The target is an ABM domain-containing protein.

Target sequence: MAYSLVVRFTARDAAAAAAFDHLAAETLEGIKASEPGTLVYVSHTPVDEPTVRVFYELYEDREAFLQHEEQPHVKRFLTERGQHLIQTEVTFLDEVVGKRPSSARER

Starting nanobody, numbered sequentially along the chain: EVQLVESGGGLVKPGGSLRLSCAASGFTFSKFDMFWFRQAPGKEREFVSIISKNGGILYADSVKGRFTISRDNAKNSLYLQMNSLRAEDTAVYYCVTIEGFYVSNTPYWGQGTLVTVSS

Computed backbone of the complex, before any changes:
């Protein structure tokens, strides 16, 4: 069963948002290299909210999410991000319907 | 209560070595990921290294190949062996752990130990 969430991050100011983006980009290098079960991991800026980032994350299943959280690059992100942020809001999602990337790693 | 106490900082010449230690108490050390961060004067805190509870290790590119993180769960201690030190490594070094994910996470920071690399 696919496992997904949305995370809304609010940075203190434009400089903090840029630093947060840099940290996220470094974290993404580890995700691309070591997490075949992470199907989507994308940072977005909501239109007209330049200090906000909305992450959409899609995992193959709950075990893939747990493996993501055990990665050193993810643990670094979780520890370091707070110095750039004033708010973090997590919403876990159940899929109702959709078209999404399939896992290539299952085959 | 979570306590992290760093030691082993000091003044060292470029090319030299130091070994930092962090004594941890107030939590089950073996169940937590442990970090080193540093902060140079006038700069933001910077990630140095992590050693996870499962033994996974990551280094910042700026220290890779020169620094070695390790832990001793029996002694509730975290270590950082710093070799080939450079002036740019001058900073206060912090031992850090994190509790929680998802809804909230709470980082715990030690008071820091100063490392000065100077001729």
């Amino acid at each position: 069963m696919a496992y997904s969430l949305v995370v809304r991050f609010t940075a203190r100011d434009a400089a903090a948002a840029a630093a947060f983006d840099h940290l996220a980009a470094e974290t993404l290098e580890g995700i691309k290299a070591s997490e075949p079960g992470t199907l989507v991991y994308v940072s977005h800026t909501p239109v007209d909210e330049p200090t906000v980032r909305v992450f959409y994350e899609l995992y193959e299943d709950r075990e893939a999410f747990l493996q993501h959280e055990e990665q050193p690059h993810v643990k670094r992100f979780l520890t370091e991000r707070g110095q750039h942020l004033i708010q973090t809001e997590v919403t876990f999602l159940d899929e109702v319907v959709g078209k999404r990337p399939s896992s290539a790693r299952e085959r | 209560e979570v306590q992290l106490v760093e030691s082993g900082g000091g003044l060292v010449k470029p090319g030299g070595s130091l070994r930092l230690s962090c004594a941890a108490s107030g939590f089950t050390f073996s169940k937590f990921d442990m970090f080193w961060f540093r902060q140079a004067p006038g700069k933001e805190r910077e990630f140095v290294s992590i050693i996870s509870k499962n033994g996974g290790i990551l280094y910042a590119d700026s220290v890779k190949g020169r620094f070695t993180i390790s832990r001793d769960n029996a002694k509730n201690s975290l270590y950082l062996q710093m070799n080939s030190l450079r002036a740019e490594d001058t900073a206060v070094y912090y031992c850090v752990t994190i509790e929680g994910f998802y809804v909230s996470n709470t980082p715990y920071w030690g008071q820091g130990t100063l490392v000065t690399v100077s001729s």

All structures and effects on binding described here are computed rather than measured.

In the binder's CDR3 loop, F101 only grazes the target's E69. What happens when F101G removes its side chain?

Prediction: The replacement is computed to be strongly favorable, giving the best design so far. G101 itself just brushes target L78, but its neighbor Y102 now packs against L5 and E57 in the target's strands and hydrogen-bonds to E57. Binder R45 loses a backbone hydrogen bond with target Q83. Glycine probably gives the loop the room or flexibility to seat Y102 more deeply.

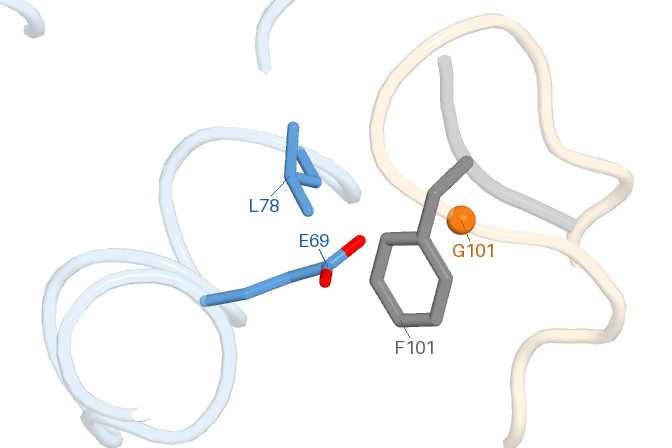
F101G near target E69 and L78, with the old side chain gray, the new one orange and target residues blue. In every panel, a dashed line is a polar contact in that particular model; the text goes by what most predictions agree on, which may be fewer bonds.

The binder's K53, in CDR2, forms a salt bridge with target E70 but also lies near the positive target K75. How does the neutral replacement K53N fare?

Prediction: It is computed to be unfavorable, so K53 stays. N53 makes only slight contact with K75, and the salt bridge is gone. The attraction to E70 seems to outweigh any repulsion from K75.

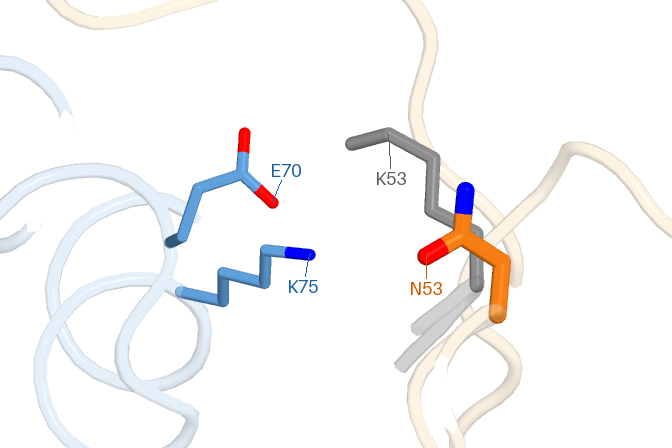
K53N with target E70 and K75.

What if K53S+G101S puts serine at both binder positions, replacing the partner of target E70 and the glycine that brushes target L78?

Prediction: This design is computed to be strongly unfavorable. Neither serine holds a lasting contact. Binder Y102 loses its packing against target E57 and its hydrogen bond to H68, and binder N105 loses its bond to the backbone of target L78. Both the missing salt bridge and a disturbed CDR3 may contribute.

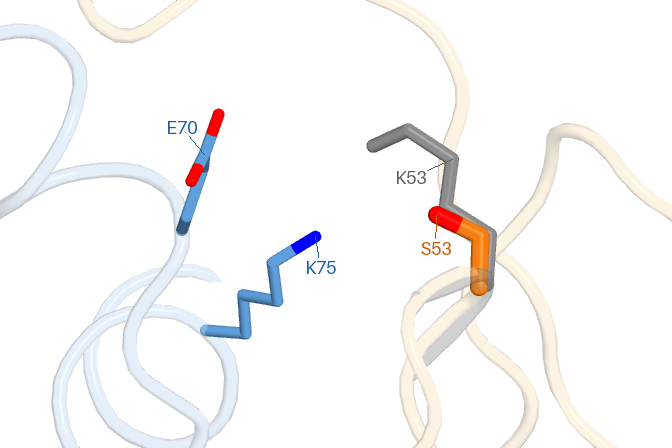
K53S with target E70 and K75.

In CDR2, binder I50 rests against P72 and K75 on a target helix. Does it matter if I50V shortens it by one carbon?

Prediction: The shorter side chain is computed to be unfavorable. V50 keeps P72 but no longer reaches K75, and binder D33 now sits near the like-charged target E70. Isoleucine's extra length probably helps fill the space against the helix.

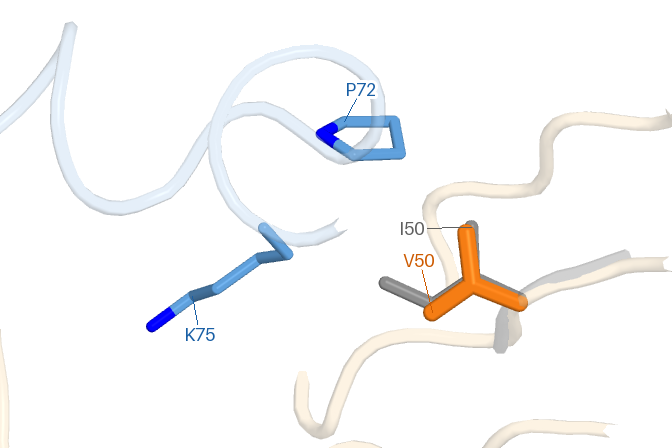
I50V with target P72 and K75.

Binder N105, in CDR3, hydrogen-bonds to the backbone of target L78. What does N105D, similar in shape but negatively charged, do here?

Prediction: Aspartate is computed to be strongly unfavorable. It makes only faint contact with L78, and the hydrogen bond disappears. The site may prefer a neutral amide, since a carboxylate is costly to shield from water without a good partner.

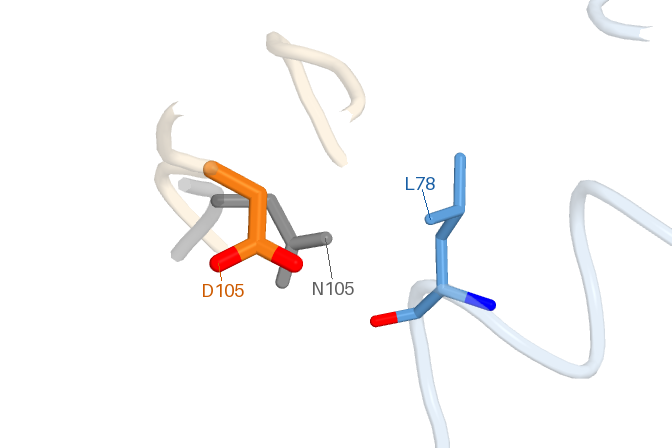
N105D with target L78.

Binder Y102, in CDR3, lies among target L5, E57, F65, H68, E69 and L78. It hydrogen-bonds to E57 and H68 and has a backbone hydrogen bond with target R81. What follows when Y102F removes its hydroxyl?

Prediction: The change is computed to be unfavorable. F102 keeps the bond with R81 and settles against the hydrophobic L5, V7, L78 and V90, but the bonds to E57 and H68 vanish. So do those from binder N54 to target E70 and from binder N105 to target L78. The hydroxyl likely anchors the ring in a partly polar pocket.

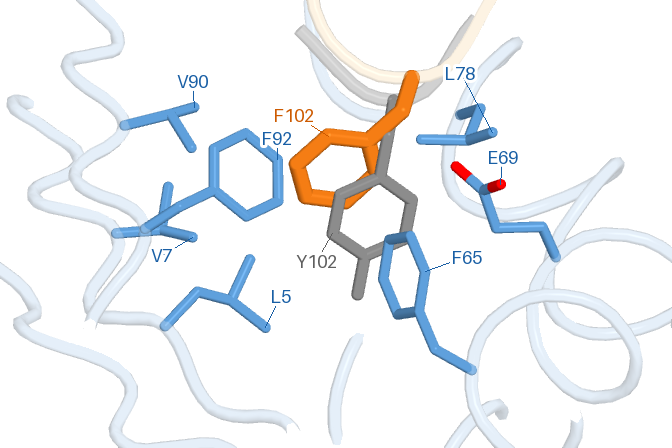
Y102F among target L5, V7, F65, E69, L78, V90 and F92.

Farther along CDR3, binder P107 has no consistent contact with the target. What is the effect of P107V?

Prediction: Valine is computed to be favorable and joins G101 in the best design so far. V107 packs against target T79, and binder I98 gains contact with target L78, although binder N105 loses its hydrogen bond there. The added packing along the helix appears to more than repay that loss.

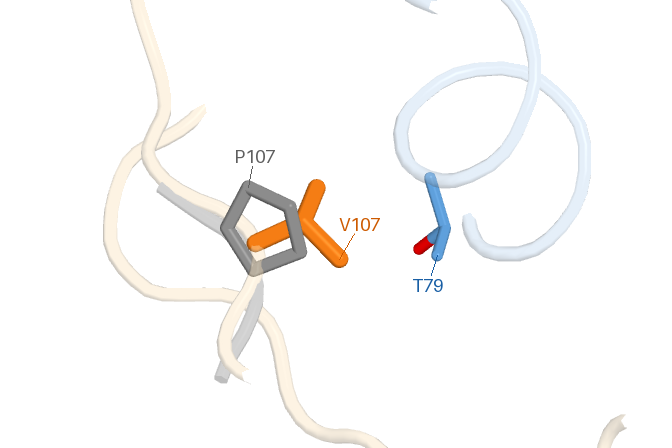
P107V with target T79.

Binder N105 now only skims target L78 and R81, while V107 rests on target T79. How does N105W+V107Q compare?

Prediction: Together these replacements are computed to be strongly unfavorable. W105 packs against L78 and R81, Q107 hydrogen-bonds to the T79 backbone, and binder F47 reaches target E80. However, binder I98 leaves L78, and binder D61 approaches the like-charged target E26. Bulk at 105 or polarity at 107 may upset the fit, but this design cannot separate the two.

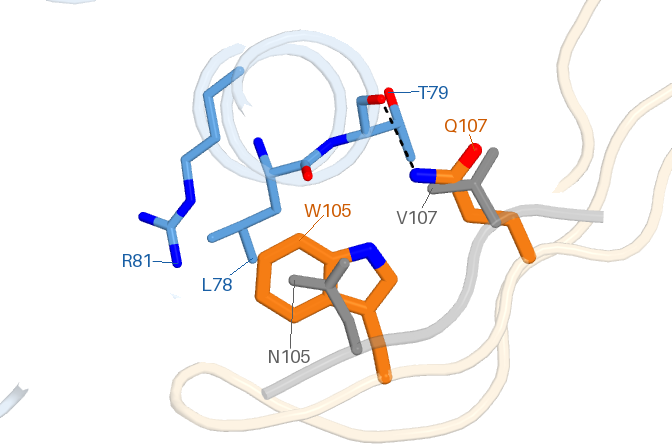
N105W+V107Q with target L78, T79 and R81.

Back in CDR2, binder I50 contacts target P72 and K75, and binder N54 lightly touches target E70. What comes of I50A+N54T?

Prediction: The pair is computed to be unfavorable. Neither new residue keeps a stable contact, binder D33 loses its salt bridge with K75, and binder F35 comes off target T79. New contacts appear from binder E44, R45 and L58 to target R12, Q83 and R76, respectively, but do not compensate. Lost packing at 50 would agree with I50V, though N54T may also matter.

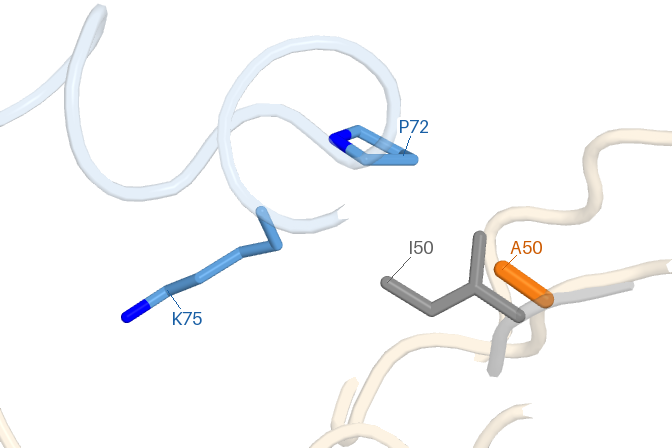
I50A with target P72 and K75.

Binder G101 makes glancing contact with target E69, L78 and R81. What happens with G101R, which places a long, positive side chain there?

Prediction: Arginine is computed to be strongly unfavorable. It finds no lasting partner, even with E69 nearby. Binder Y102 loses both its packing and its hydrogen bond with target H68, and binder I98 loses L78. This supports the idea that a side chain at 101 interferes with the placement of its neighbors.

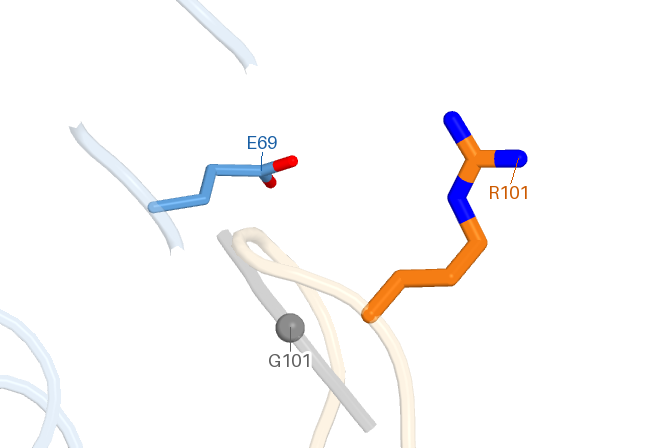
G101R with target E69.

At the base of CDR3, binder V96 just reaches target T79. How does the larger, aromatic V96Y fare?

Prediction: The result is computed to be strongly unfavorable. Y96 does pack against T79, and binder F47 and L58 gain contacts with target E80 and R76, respectively. But binder I98 loses L78 and T79, and binder V103 loses target F92. The ring probably makes room for itself by displacing other parts of CDR3.

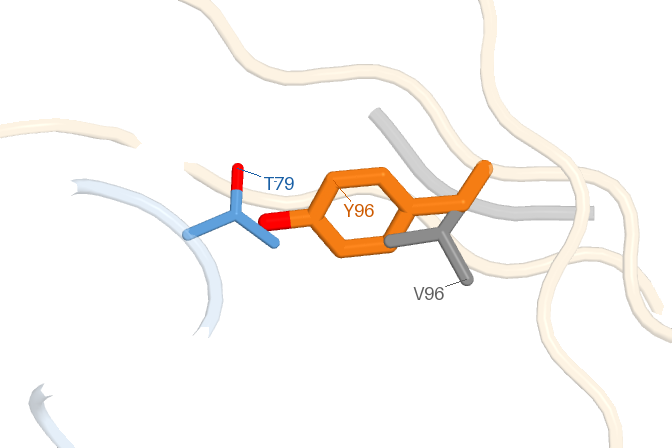
V96Y with target T79.

In CDR1, binder D33 packs and forms a salt bridge with target K75, while lying near the negative E70. Binder F35 covers target K75, R76 and T79. What does D33G+F35Y do?

Prediction: This combination is computed to be strongly unfavorable. G33 has no steady partner. Y35 contacts K75 and hydrogen-bonds to its backbone but gives up R76 and T79, and binder I98 also loses T79. Binder K53 shifts away from K75 to pack against E70. Thinner packing on the helix is a plausible cause, and either replacement could be responsible.

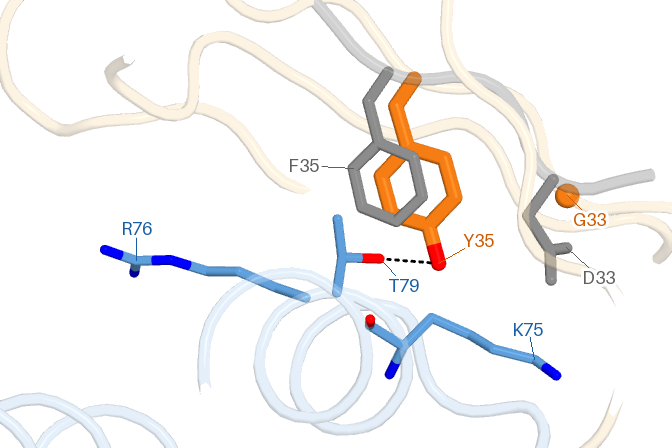
D33G+F35Y with target K75, R76 and T79.

Binder D33 has an opposite charge nearby in target K75 and a like charge in target E70. What if D33K reverses both relationships?

Prediction: The reversal is computed to be strongly unfavorable. The modelled complex is too uncertain for its contacts to be read. Repulsion from target K75, perhaps compounded by binder K53, is one possible explanation.

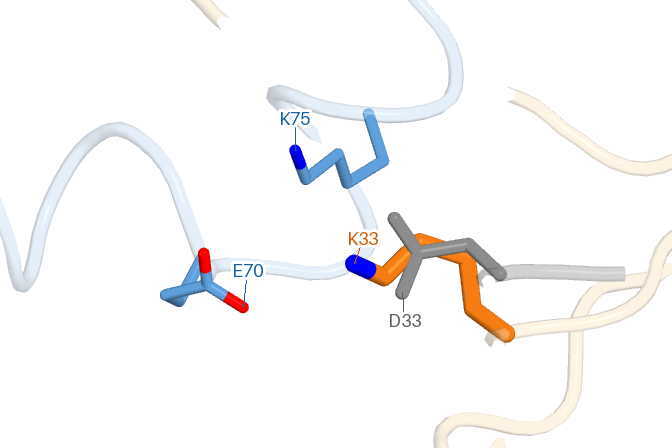
D33K with target E70 and K75.

Binder I57, in CDR2, grazes target P72, and binder N105 does the same with target L78 and R81. Where does I57V+N105R lead?

Prediction: The design is computed to be strongly unfavorable. V57 still only grazes P72. R105 packs against L78 but brings its positive charge close to R81, and binder I98 loses L78. These contacts make arginine the likelier cause, although neither replacement is tested alone.

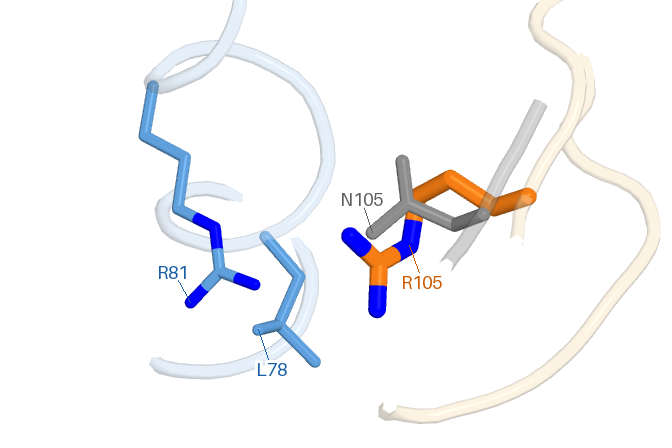
N105R with target L78 and R81.

Binder D33 still pairs with target K75 near E70, and binder N54 brushes E70. What happens when D33A+N54I makes both positions nonpolar?

Prediction: The pair is computed to be favorable, and both replacements enter the best design so far. A33 packs against K75 without a salt bridge, while I54 has no regular contact. Binder K53 now packs against E70 and is clear of K75. Binder Y102 gains target V7, and binder L58 loses target P72. Relief of like-charge crowding may explain the gain, but the credit cannot be assigned to either replacement alone.

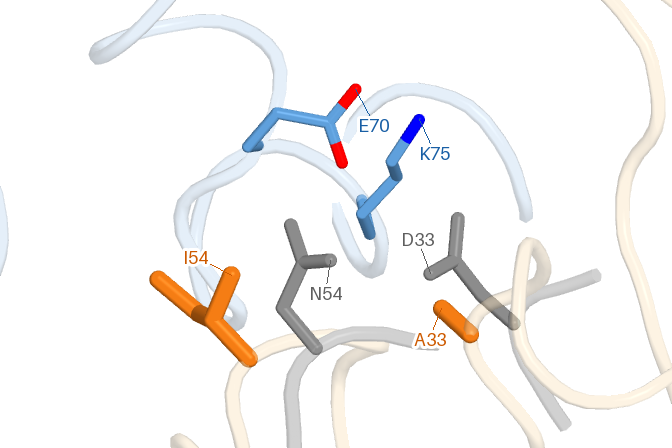
D33A+N54I with target E70 and K75.

Binder N105 remains in light contact with target L78 and R81. How does N105W fare by itself, with V107 left in place?

Prediction: On its own, tryptophan is computed to be strongly unfavorable. W105 hydrogen-bonds to the L78 backbone and packs against R81, but binder Y102 loses its contact with L78. Regaining that hydrogen bond is evidently not enough, perhaps because the large ring disturbs the loop's fit.

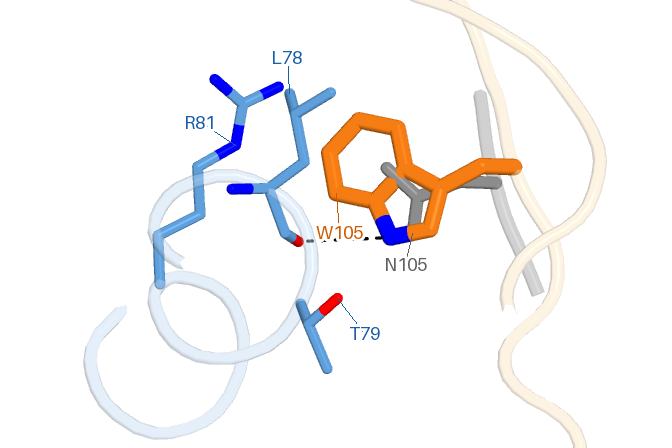
N105W with target L78, T79 and R81.

Binder G101 still skims target E69, L78 and R81. What does the neutral, polar replacement G101Q bring?

Prediction: Glutamine is computed to be strongly unfavorable, so glycine stays. Q101 only brushes E69, and binder Y102 loses its packing and hydrogen bond with target H68. Arginine has the same effect on Y102, which suggests that space or backbone shape matters more here than charge.

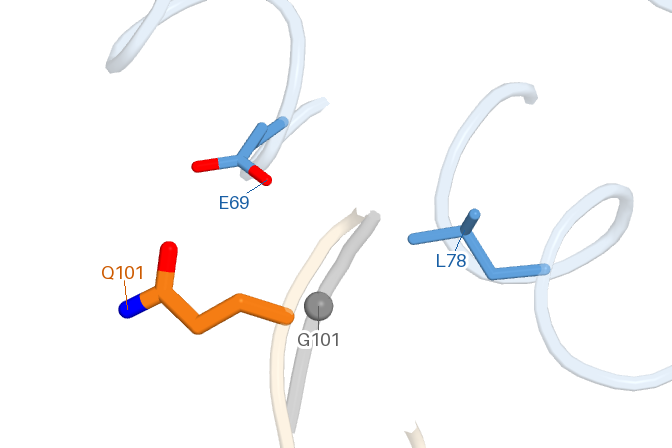
G101Q with target E69 and L78.

The best design overall carries D33A+N54I+F101G+P107V. It is computed to be far more favorable than the start, and its interface is predicted with confidence.

Final sequence: EVQLVESGGGLVKPGGSLRLSCAASGFTFSKFAMFWFRQAPGKEREFVSIISKIGGILYADSVKGRFTISRDNAKNSLYLQMNSLRAEDTAVYYCVTIEGGYVSNTVYWGQGTLVTVSS

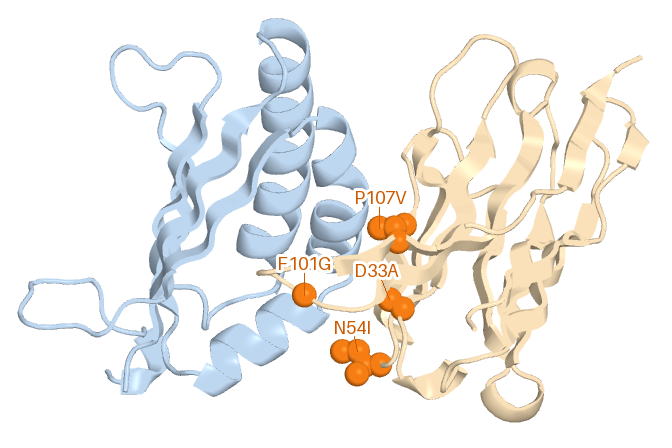
The whole final complex, with the target pale blue, the binder pale orange and the side chains that differ from the start as orange spheres.

Against this target, the predictions favor a tyrosine at binder position 102, set between the target's strands and helices, where it can pack against hydrophobic residues and hydrogen-bond to E57 and H68. Beside it, they favor glycine at 101 and the compact, neutral asparagine at 105, while binder V103 covers target V90 and F92.

Along the target's helical stretch from P72 to E80, the modelled interface relies on hydrophobic binder side chains: F35, F37, F47, I50, L58, I98 and V107. Among the variants tried, isoleucine is preferred at 50 and valine at 107. The predictions also favor lysine at binder position 53 to pair with target E70, and alanine at 33 together with isoleucine at 54.

On the binder, they argue against a side chain at 101, charge or bulk at 105, a large ring at 96, a positive charge at 33, a shorter residue at 50 and loss of the hydroxyl at 102. A new contact is unlikely to improve predicted binding if it comes at the cost of unseating Y102 or I98.